The target is a HicB family protein from Alphaproteobacteria.

Target sequence: MLNHRGYQGAVSFADGRLIIRILHIEDTVTDECDSASKAQAHFEGLVDDYLDTCKALGKEPSRPFKGSFNVRVSPSLHRRAAMAAADRGQSLNAWVEQAIENDLATCHEGDETTGTGIARRLSA

Starting binder sequence: QYIYISEDGSTIYIVLDNYAIKFTNGRIIIIPNGASPKVTAESLRRFARMIESGELEDENGEKLSEETKKRLVELLEKAIEILEKQ

The two are predicted to dock like this:
């Protein structure tokens, strides 16, 4: 996974060439390179060029993962989550963030954790 | 709307209504300003047809050569493919 200035990139192979793409943004930003060893350098130049292009156009660059997204859930689930958050003295947002974090910790490979039981990890 | 082509031909910059495209060697930057990839791809197809008709001029008011038109259409088609794979 390529990284530069808060952007993530991926390399794919198409038509005999390596294609580098900035991920998780609204704009389409790609480059080509002829060797995997040069992919990071090409990605860095691509991100810099994208930001310079946005500046020249007077447009705000698209940013990945702003921490805000929309979901649709059943009315029953919505109510139950809101009540659970209230019982803990948390905002609904804080409760949902914790629930997402807990579920991701269950999916991760890691050391077993003991304690109050907020999260558990699976060993490789 | 306009087309900018750098002196060495390595950079082509196209501004259309609310969106822009920059081609630099193997690099493609498409800023659709909120349009979906499908809507953007259709807009690029329309622009490619306008280039083939010969009615567009560069930033200096000069008509595009047939070689330049062919190159632009090929680049636009590549950009369309990338958009449609999303």
């Amino acid at each position: 996974m390529l990284n530069h200035r808060g952007y993530q990139g991926a390399v794919s192979f198409a038509d005999g060439r390596l294609i580098i793409r900035i991920l998780h943004i609204e704009d389409t930003v790609t480059d080509e390179c002829d060797s995997a060893s040069k992919a990071q350098a090409h990605f860095e130049g691509l991100v810099d060029d994208y930001l310079d292009t946005c500046k020249a156009l007077g447009k705000e660059p698209s940013r990945p993962f702003k921490g805000s997204f929309n979901v649709r859930v059943s009315p029953s689930l919505h109510r139950r989550a809101a009540m659970a958050a209230a019982d803990r003295g948390q905002s609904l947002n804080a409760w949902v963030e914790q629930a997402i974090e807990n579920d991701l910790a269950t999916c991760h490979e890691g050391d077993e954790t003991t304690g109050t039981g907020i999260a558990r990890r699976l060993s490789a | 709307q306009y087309i900018y082509i750098s002196e060495d031909g390595s950079t082509i910059y196209i501004v259309l209504d609310n969106y822009a495209i920059k081609f630099t060697n193997g690099r493609i930057i498409i800023i659709p300003n909120g349009a979906s990839p499908k809507v953007t791809a259709e807009s690029l197809r329309r622009f490619a047809r306008m280039i083939e008709s010969g009615e567009l001029e560069d930033e200096n008011g000069e008509k595009l050569s047939e070689e330049t038109k062919k190159r632009l259409v090929e680049l636009l088609e590549k950009a369309i493919e990338i958009l449609e794979k999303q």

All structures and effects on binding described here are computed predictions, not measurements.

## Variant 1

Replacing A with T at position 20, I with E at 30 and P with Y at 32 is predicted to be very harmful. Binder E30 keeps the backbone hydrogen bond and packing with target T28, while Y32 trades packing on target D27 for E26 and gains backbone hydrogen bonds to D27 and K59. A carboxylate near the acidic E26 and D27 may be unfavorable, but the replacements cannot be separated. The starting design remains the incumbent.

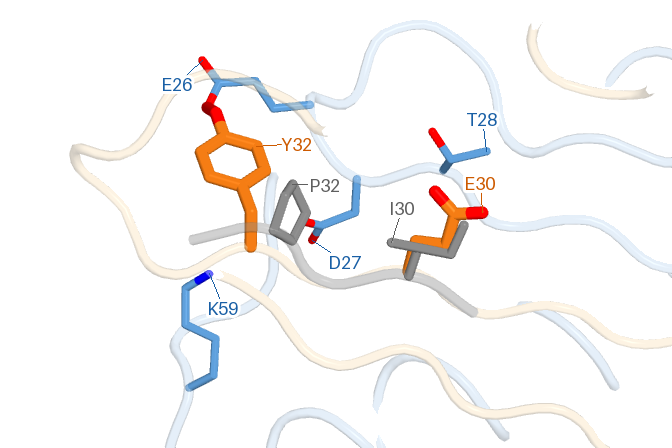
P to Y at 32 and I to E at 30 beside target E26, D27, T28 and K59, with old side chains gray, new ones orange and target residues blue. These views use one predicted model apiece and draw its polar contacts as dashes; the text counts only contacts that most of the models share.

## Variant 2

With Y to D at position 13, N to Q at 18 and L to W at 83, predicted affinity falls. Binder W83 packs on target T28, but D13 loses the tyrosine's contact with target L57, and binder K22 loses its hydrogen bond to target T53. Aspartate is plausibly a poor neighbor for leucine. The incumbent stays.

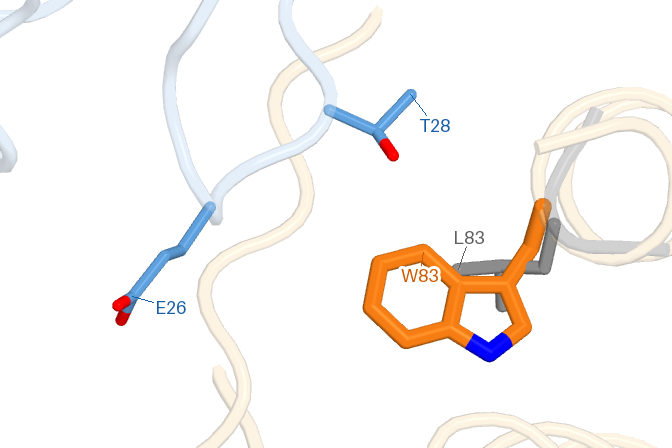
L to W at 83 near target E26 and T28, with the old binder laid onto the new pose.

## Variant 3

The combination of I to L at position 30, I to V at 82 and Q to P at 86 is predicted to be harmless, though it does not displace the incumbent. Binder L30 preserves both interactions with target T28, as suits a similarly sized hydrophobic residue. P86 gives up a hydrogen bond to T28, while new contacts elsewhere, including binder V82 with target R21, may compensate.

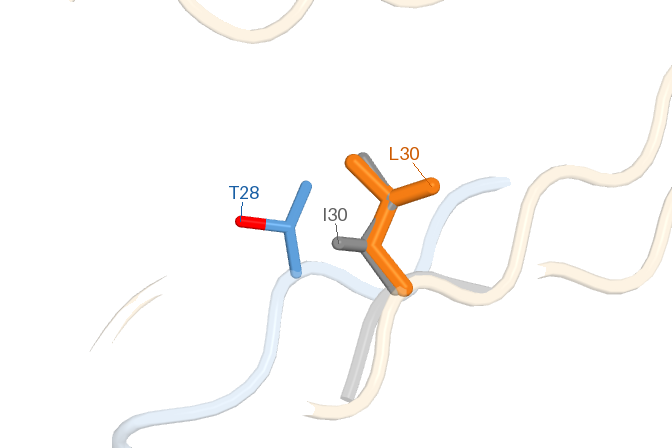
I to L at 30 against target T28.

## Variant 4

T to V at position 24, R to F at 27 and I to V at 30 bring a large predicted loss and are discarded. The complex cannot be placed reliably, so the new contacts are unknown. In the incumbent, binder R27 packs on target L46 and forms salt bridges with D31 and D49, which phenylalanine cannot do.

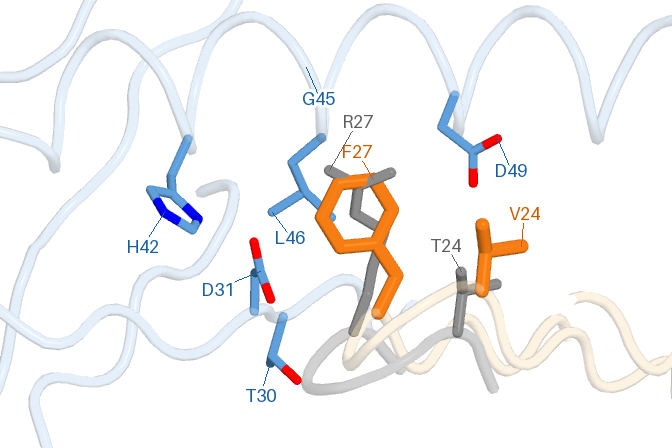
R to F at 27 and T to V at 24, with target T30, D31, H42, G45, L46 and D49.

## Variant 5

Predicted affinity falls sharply with I to V at position 28, I to A at 31 and Q to M at 86. Binder V28 retains the backbone hydrogen bond to target T30, and M86 packs on target T28 instead of hydrogen bonding. Binder I31 lies against target D27, Y50 and K59, whereas alanine reaches only K59. This underfilled site is a likely cause, and the incumbent stands.

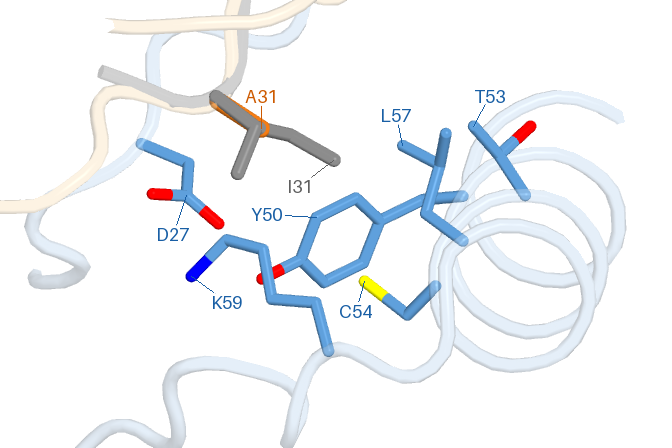
I to A at 31 facing target D27, Y50, T53, C54, L57 and K59.

## Variant 6

Y to L at position 13, I to M at 31 and Q to D at 86 leave predicted affinity about level and are not retained. Unlike alanine, binder M31 still reaches target D27, Y50 and K59, suggesting that hydrophobic bulk matters more here than exact shape. Binder L13 keeps the contact with target L57, and D86 exchanges its bond to target T28 for a salt bridge with R21.

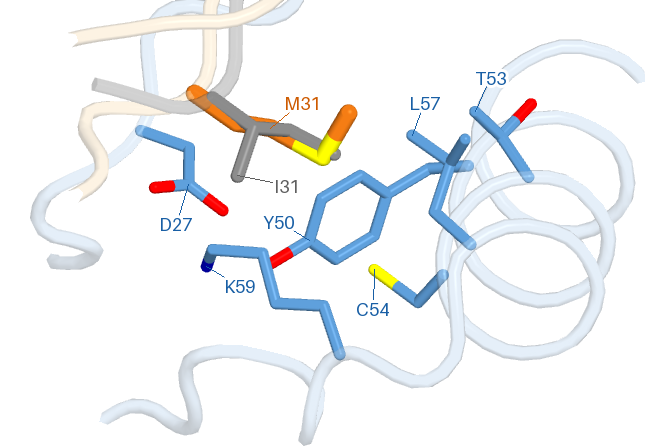
I to M at 31 among target D27, Y50, T53, C54, L57 and K59.

## Variant 7

Together, I to Q at position 28, P to W at 32 and N to Y at 33 are predicted to be very harmful. The binder shifts, with W32 covering the target surface around Y50 and C54, and Y33 meeting target E26 and D27. The backbone bond to target T30 passes from binder position 28 to 29, and binder R27 loses its salt bridge with target D31. The added aromatic packing apparently fails to offset the altered strand pairing, and the incumbent remains.

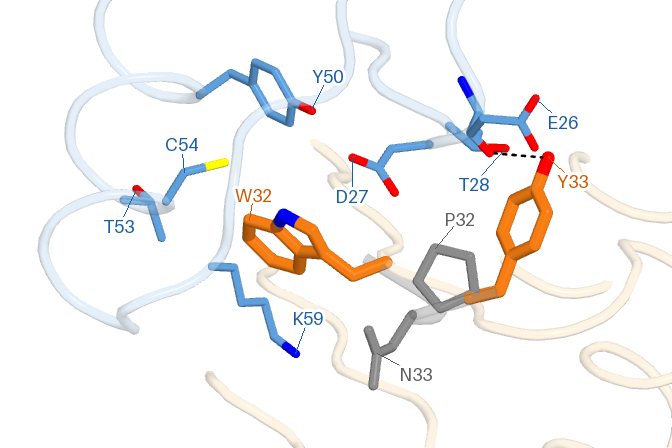
P to W at 32 and N to Y at 33, with target E26, D27, T28, Y50, T53, C54 and K59.

## Variant 8

A large predicted loss follows A to T at position 20, I to R at 30 and Q to L at 86, so none is kept. Binder T20 still touches target L57, and R30 adds a hydrogen bond to target T28, but binder I29 loses its packing on target V29. Both charges have now fared poorly at position 30, hinting at a hydrophobic preference, although T20 accompanies both.

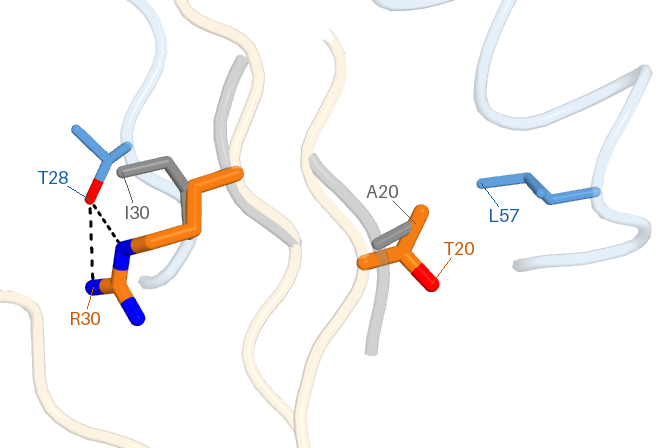
I to R at 30 and A to T at 20, with target T28 and L57.

## Variant 9

The replacements Y to R at position 13, K to R at 22 and I to A at 30 lower predicted affinity steeply. Binder R22 keeps the salt bridge to target D49 and the hydrogen bond to T53, but no longer packs on T53. Binder R13 loses target L57, and A30 holds target T28 only through the backbone. Reduced packing at these sites may explain why the incumbent prevails.

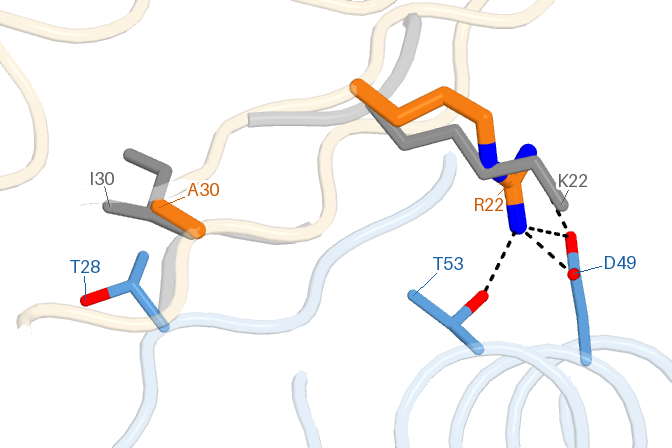
K to R at 22 and I to A at 30, with target T28, D49 and T53.

## Variant 10

Y to R at position 13, I to E at 30 and I to V at 82 are predicted to be very harmful and are dropped. Binder E30 gains a hydrogen bond to target T28, while binder positions 13 and 20 both lose target L57. Since V82 is tolerated in variant 3, suspicion falls on the two new charges.

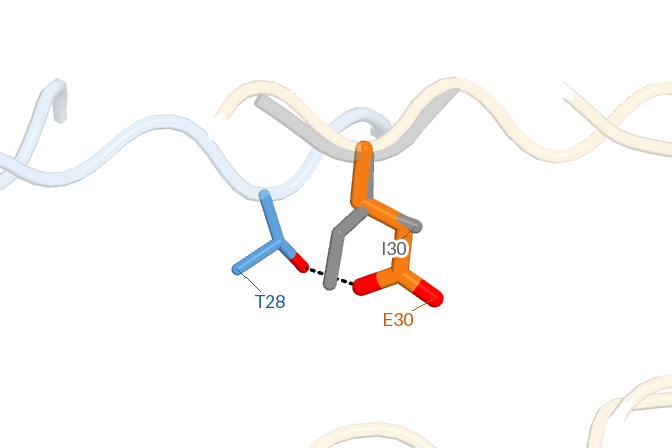
I to E at 30 beside target T28.

## Variant 11

Changing R to Y at position 27, I to V at 30 and L to Q at 83 gives a large predicted loss, leaving the incumbent in place. No dependable binding arrangement emerges. As in variant 4, an aromatic ring replaces the charge that pairs with target D31 and D49, but both variants also carry V30, so the cause is uncertain.

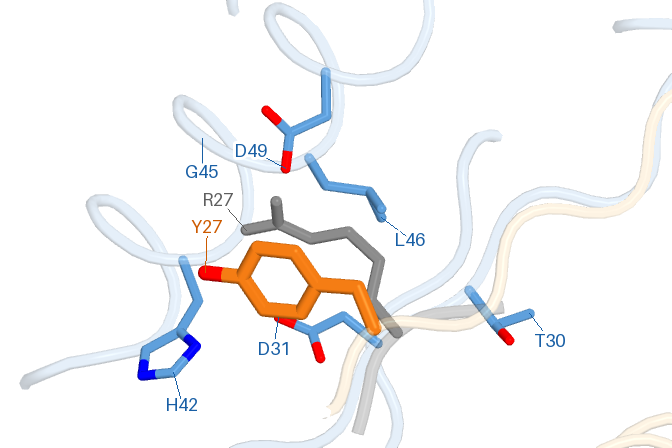
R to Y at 27, with target T30, D31, H42, G45, L46 and D49.

## Variant 12

Y to I at position 13, N to P at 25 and I to L at 31 are predicted to be harmless, without improving on the incumbent. Binder L31 keeps the isoleucine's partners and adds target C54, and binder G26 gains a backbone hydrogen bond to target E32. Binder positions 13 and 20 both release target L57, so those contacts appear dispensable.

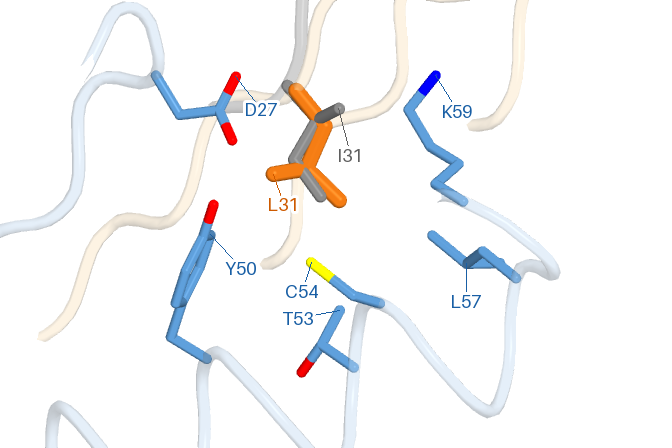
I to L at 31 among target D27, Y50, T53, C54, L57 and K59.

## Variant 13

Predicted affinity falls far below the incumbent's with K to Q at position 22, R to I at 27 and L to K at 83. Binder Q22 still hydrogen bonds to target T53, and I27 still packs on target D31 and L46, but their salt bridges are gone. A new hydrogen bond from binder K83 to target T28 seems a poor exchange for leaving D31 and D49 without these positive partners.

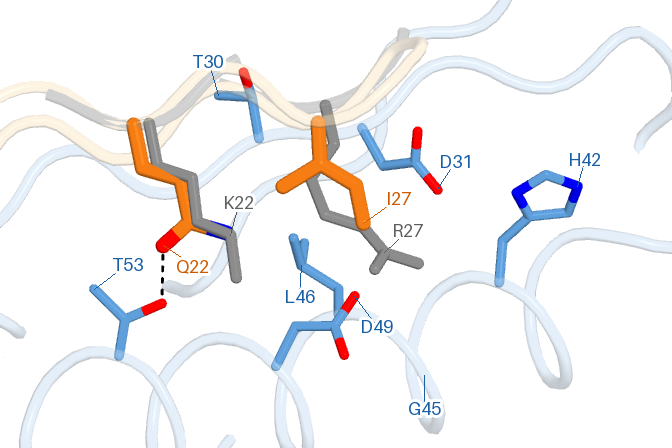
R to I at 27 and K to Q at 22, with target T30, D31, H42, G45, L46, D49 and T53.

## Variant 14

I to V at position 29, N to F at 33 and K to R at 78 produce a predicted loss and are set aside. The shorter binder V29 still meets target V29 but no longer reaches D49 or Y50, probably loosening the packing. Binder R78 preserves the salt bridge to target E32 but sits near target R17, where repulsion may add to the cost.

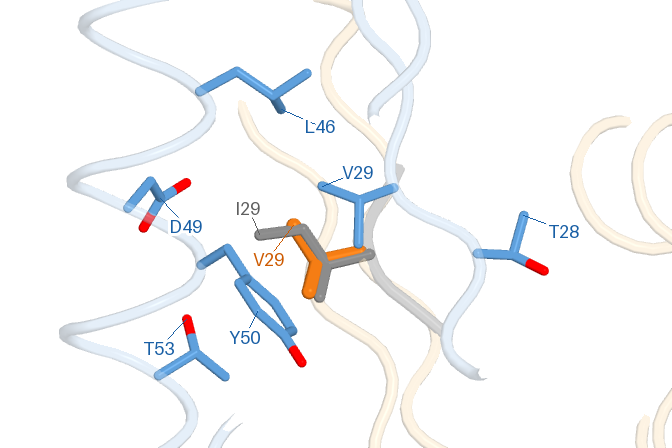
I to V at 29, with target T28, V29, L46, D49, Y50 and T53.

## Variant 15

The set of I to L at position 31, P to A at 32 and E to K at 81 is predicted to be helpful and becomes the incumbent. Binder L31 again adds target C54. A32 forms a backbone hydrogen bond to target D27, plausibly using the amide hydrogen that proline lacks, and K81 forms a salt bridge with target D15. Because L31 also appears in the neutral variant 12, positions 32 and 81 may matter, but neither is tested alone.

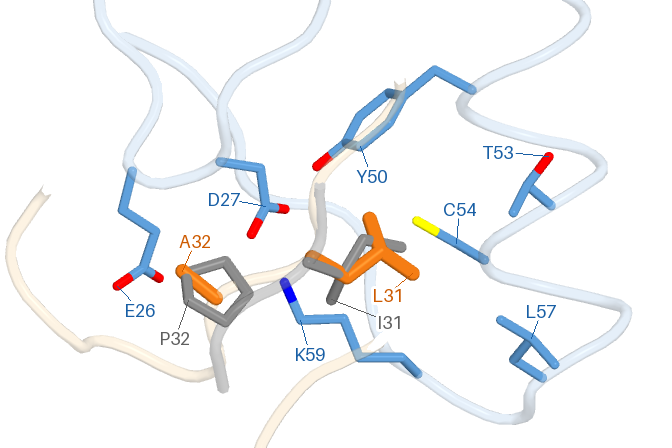
I to L at 31 and P to A at 32, with target E26, D27, Y50, T53, C54, L57 and K59.

## Variant 16

On the new incumbent, Y to I at position 13, Y to Q at 19 and K to R at 38 yield a further predicted gain and are kept. None of the new side chains touches the target consistently, and binder I13 gives up target L57. The contacts do not explain this improvement.

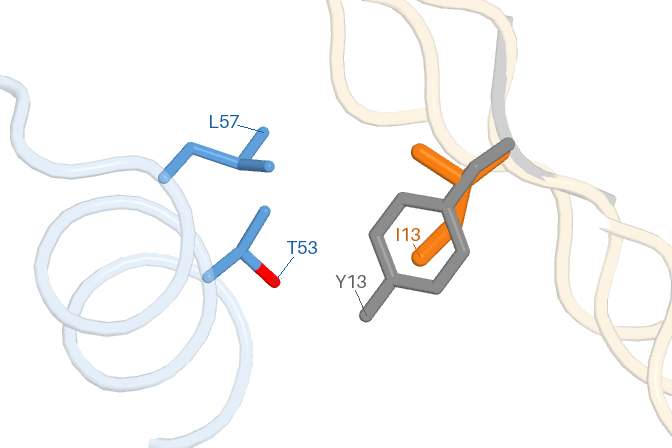
Y to I at 13 near target T53 and L57.

## Final design and target preferences

Variant 16 is the best design overall, with a confidently modelled interface and higher predicted affinity than the start. It carries I13, Q19, L31, A32, R38 and K81, although the K81 salt bridge is not among its final contacts.

Final binder sequence: QYIYISEDGSTIIIVLDNQAIKFTNGRIIILANGASPRVTAESLRRFARMIESGELEDENGEKLSEETKKRLVELLEKAIKILEKQ

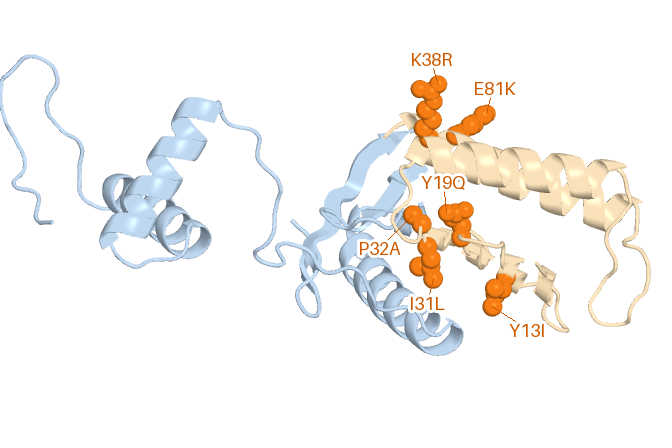
The final complex, with the target pale blue, the binder pale orange and side chains that differ from the start as orange spheres.

Although every variant combines several replacements, the predictions consistently favor a binder strand paired with the target's through backbone hydrogen bonds, from binder I28 to target T30 and binder I30 to target T28. Along it, they favor sizeable aliphatic side chains: isoleucine at 29 against target V29 and Y50, isoleucine or leucine at 30, and leucine, isoleucine or methionine at 31 against target Y50 and K59. They also favor positive charges, with binder R27 bridging target D31 and D49, K22 meeting D49, and K78 meeting E32. Alanine suits position 32, bonding to target D27.

The predictions argue against removing the charge at binder position 27, shortening the side chains at 29 to 31, placing a charge at 13 or 30, and putting a large aromatic residue at 32.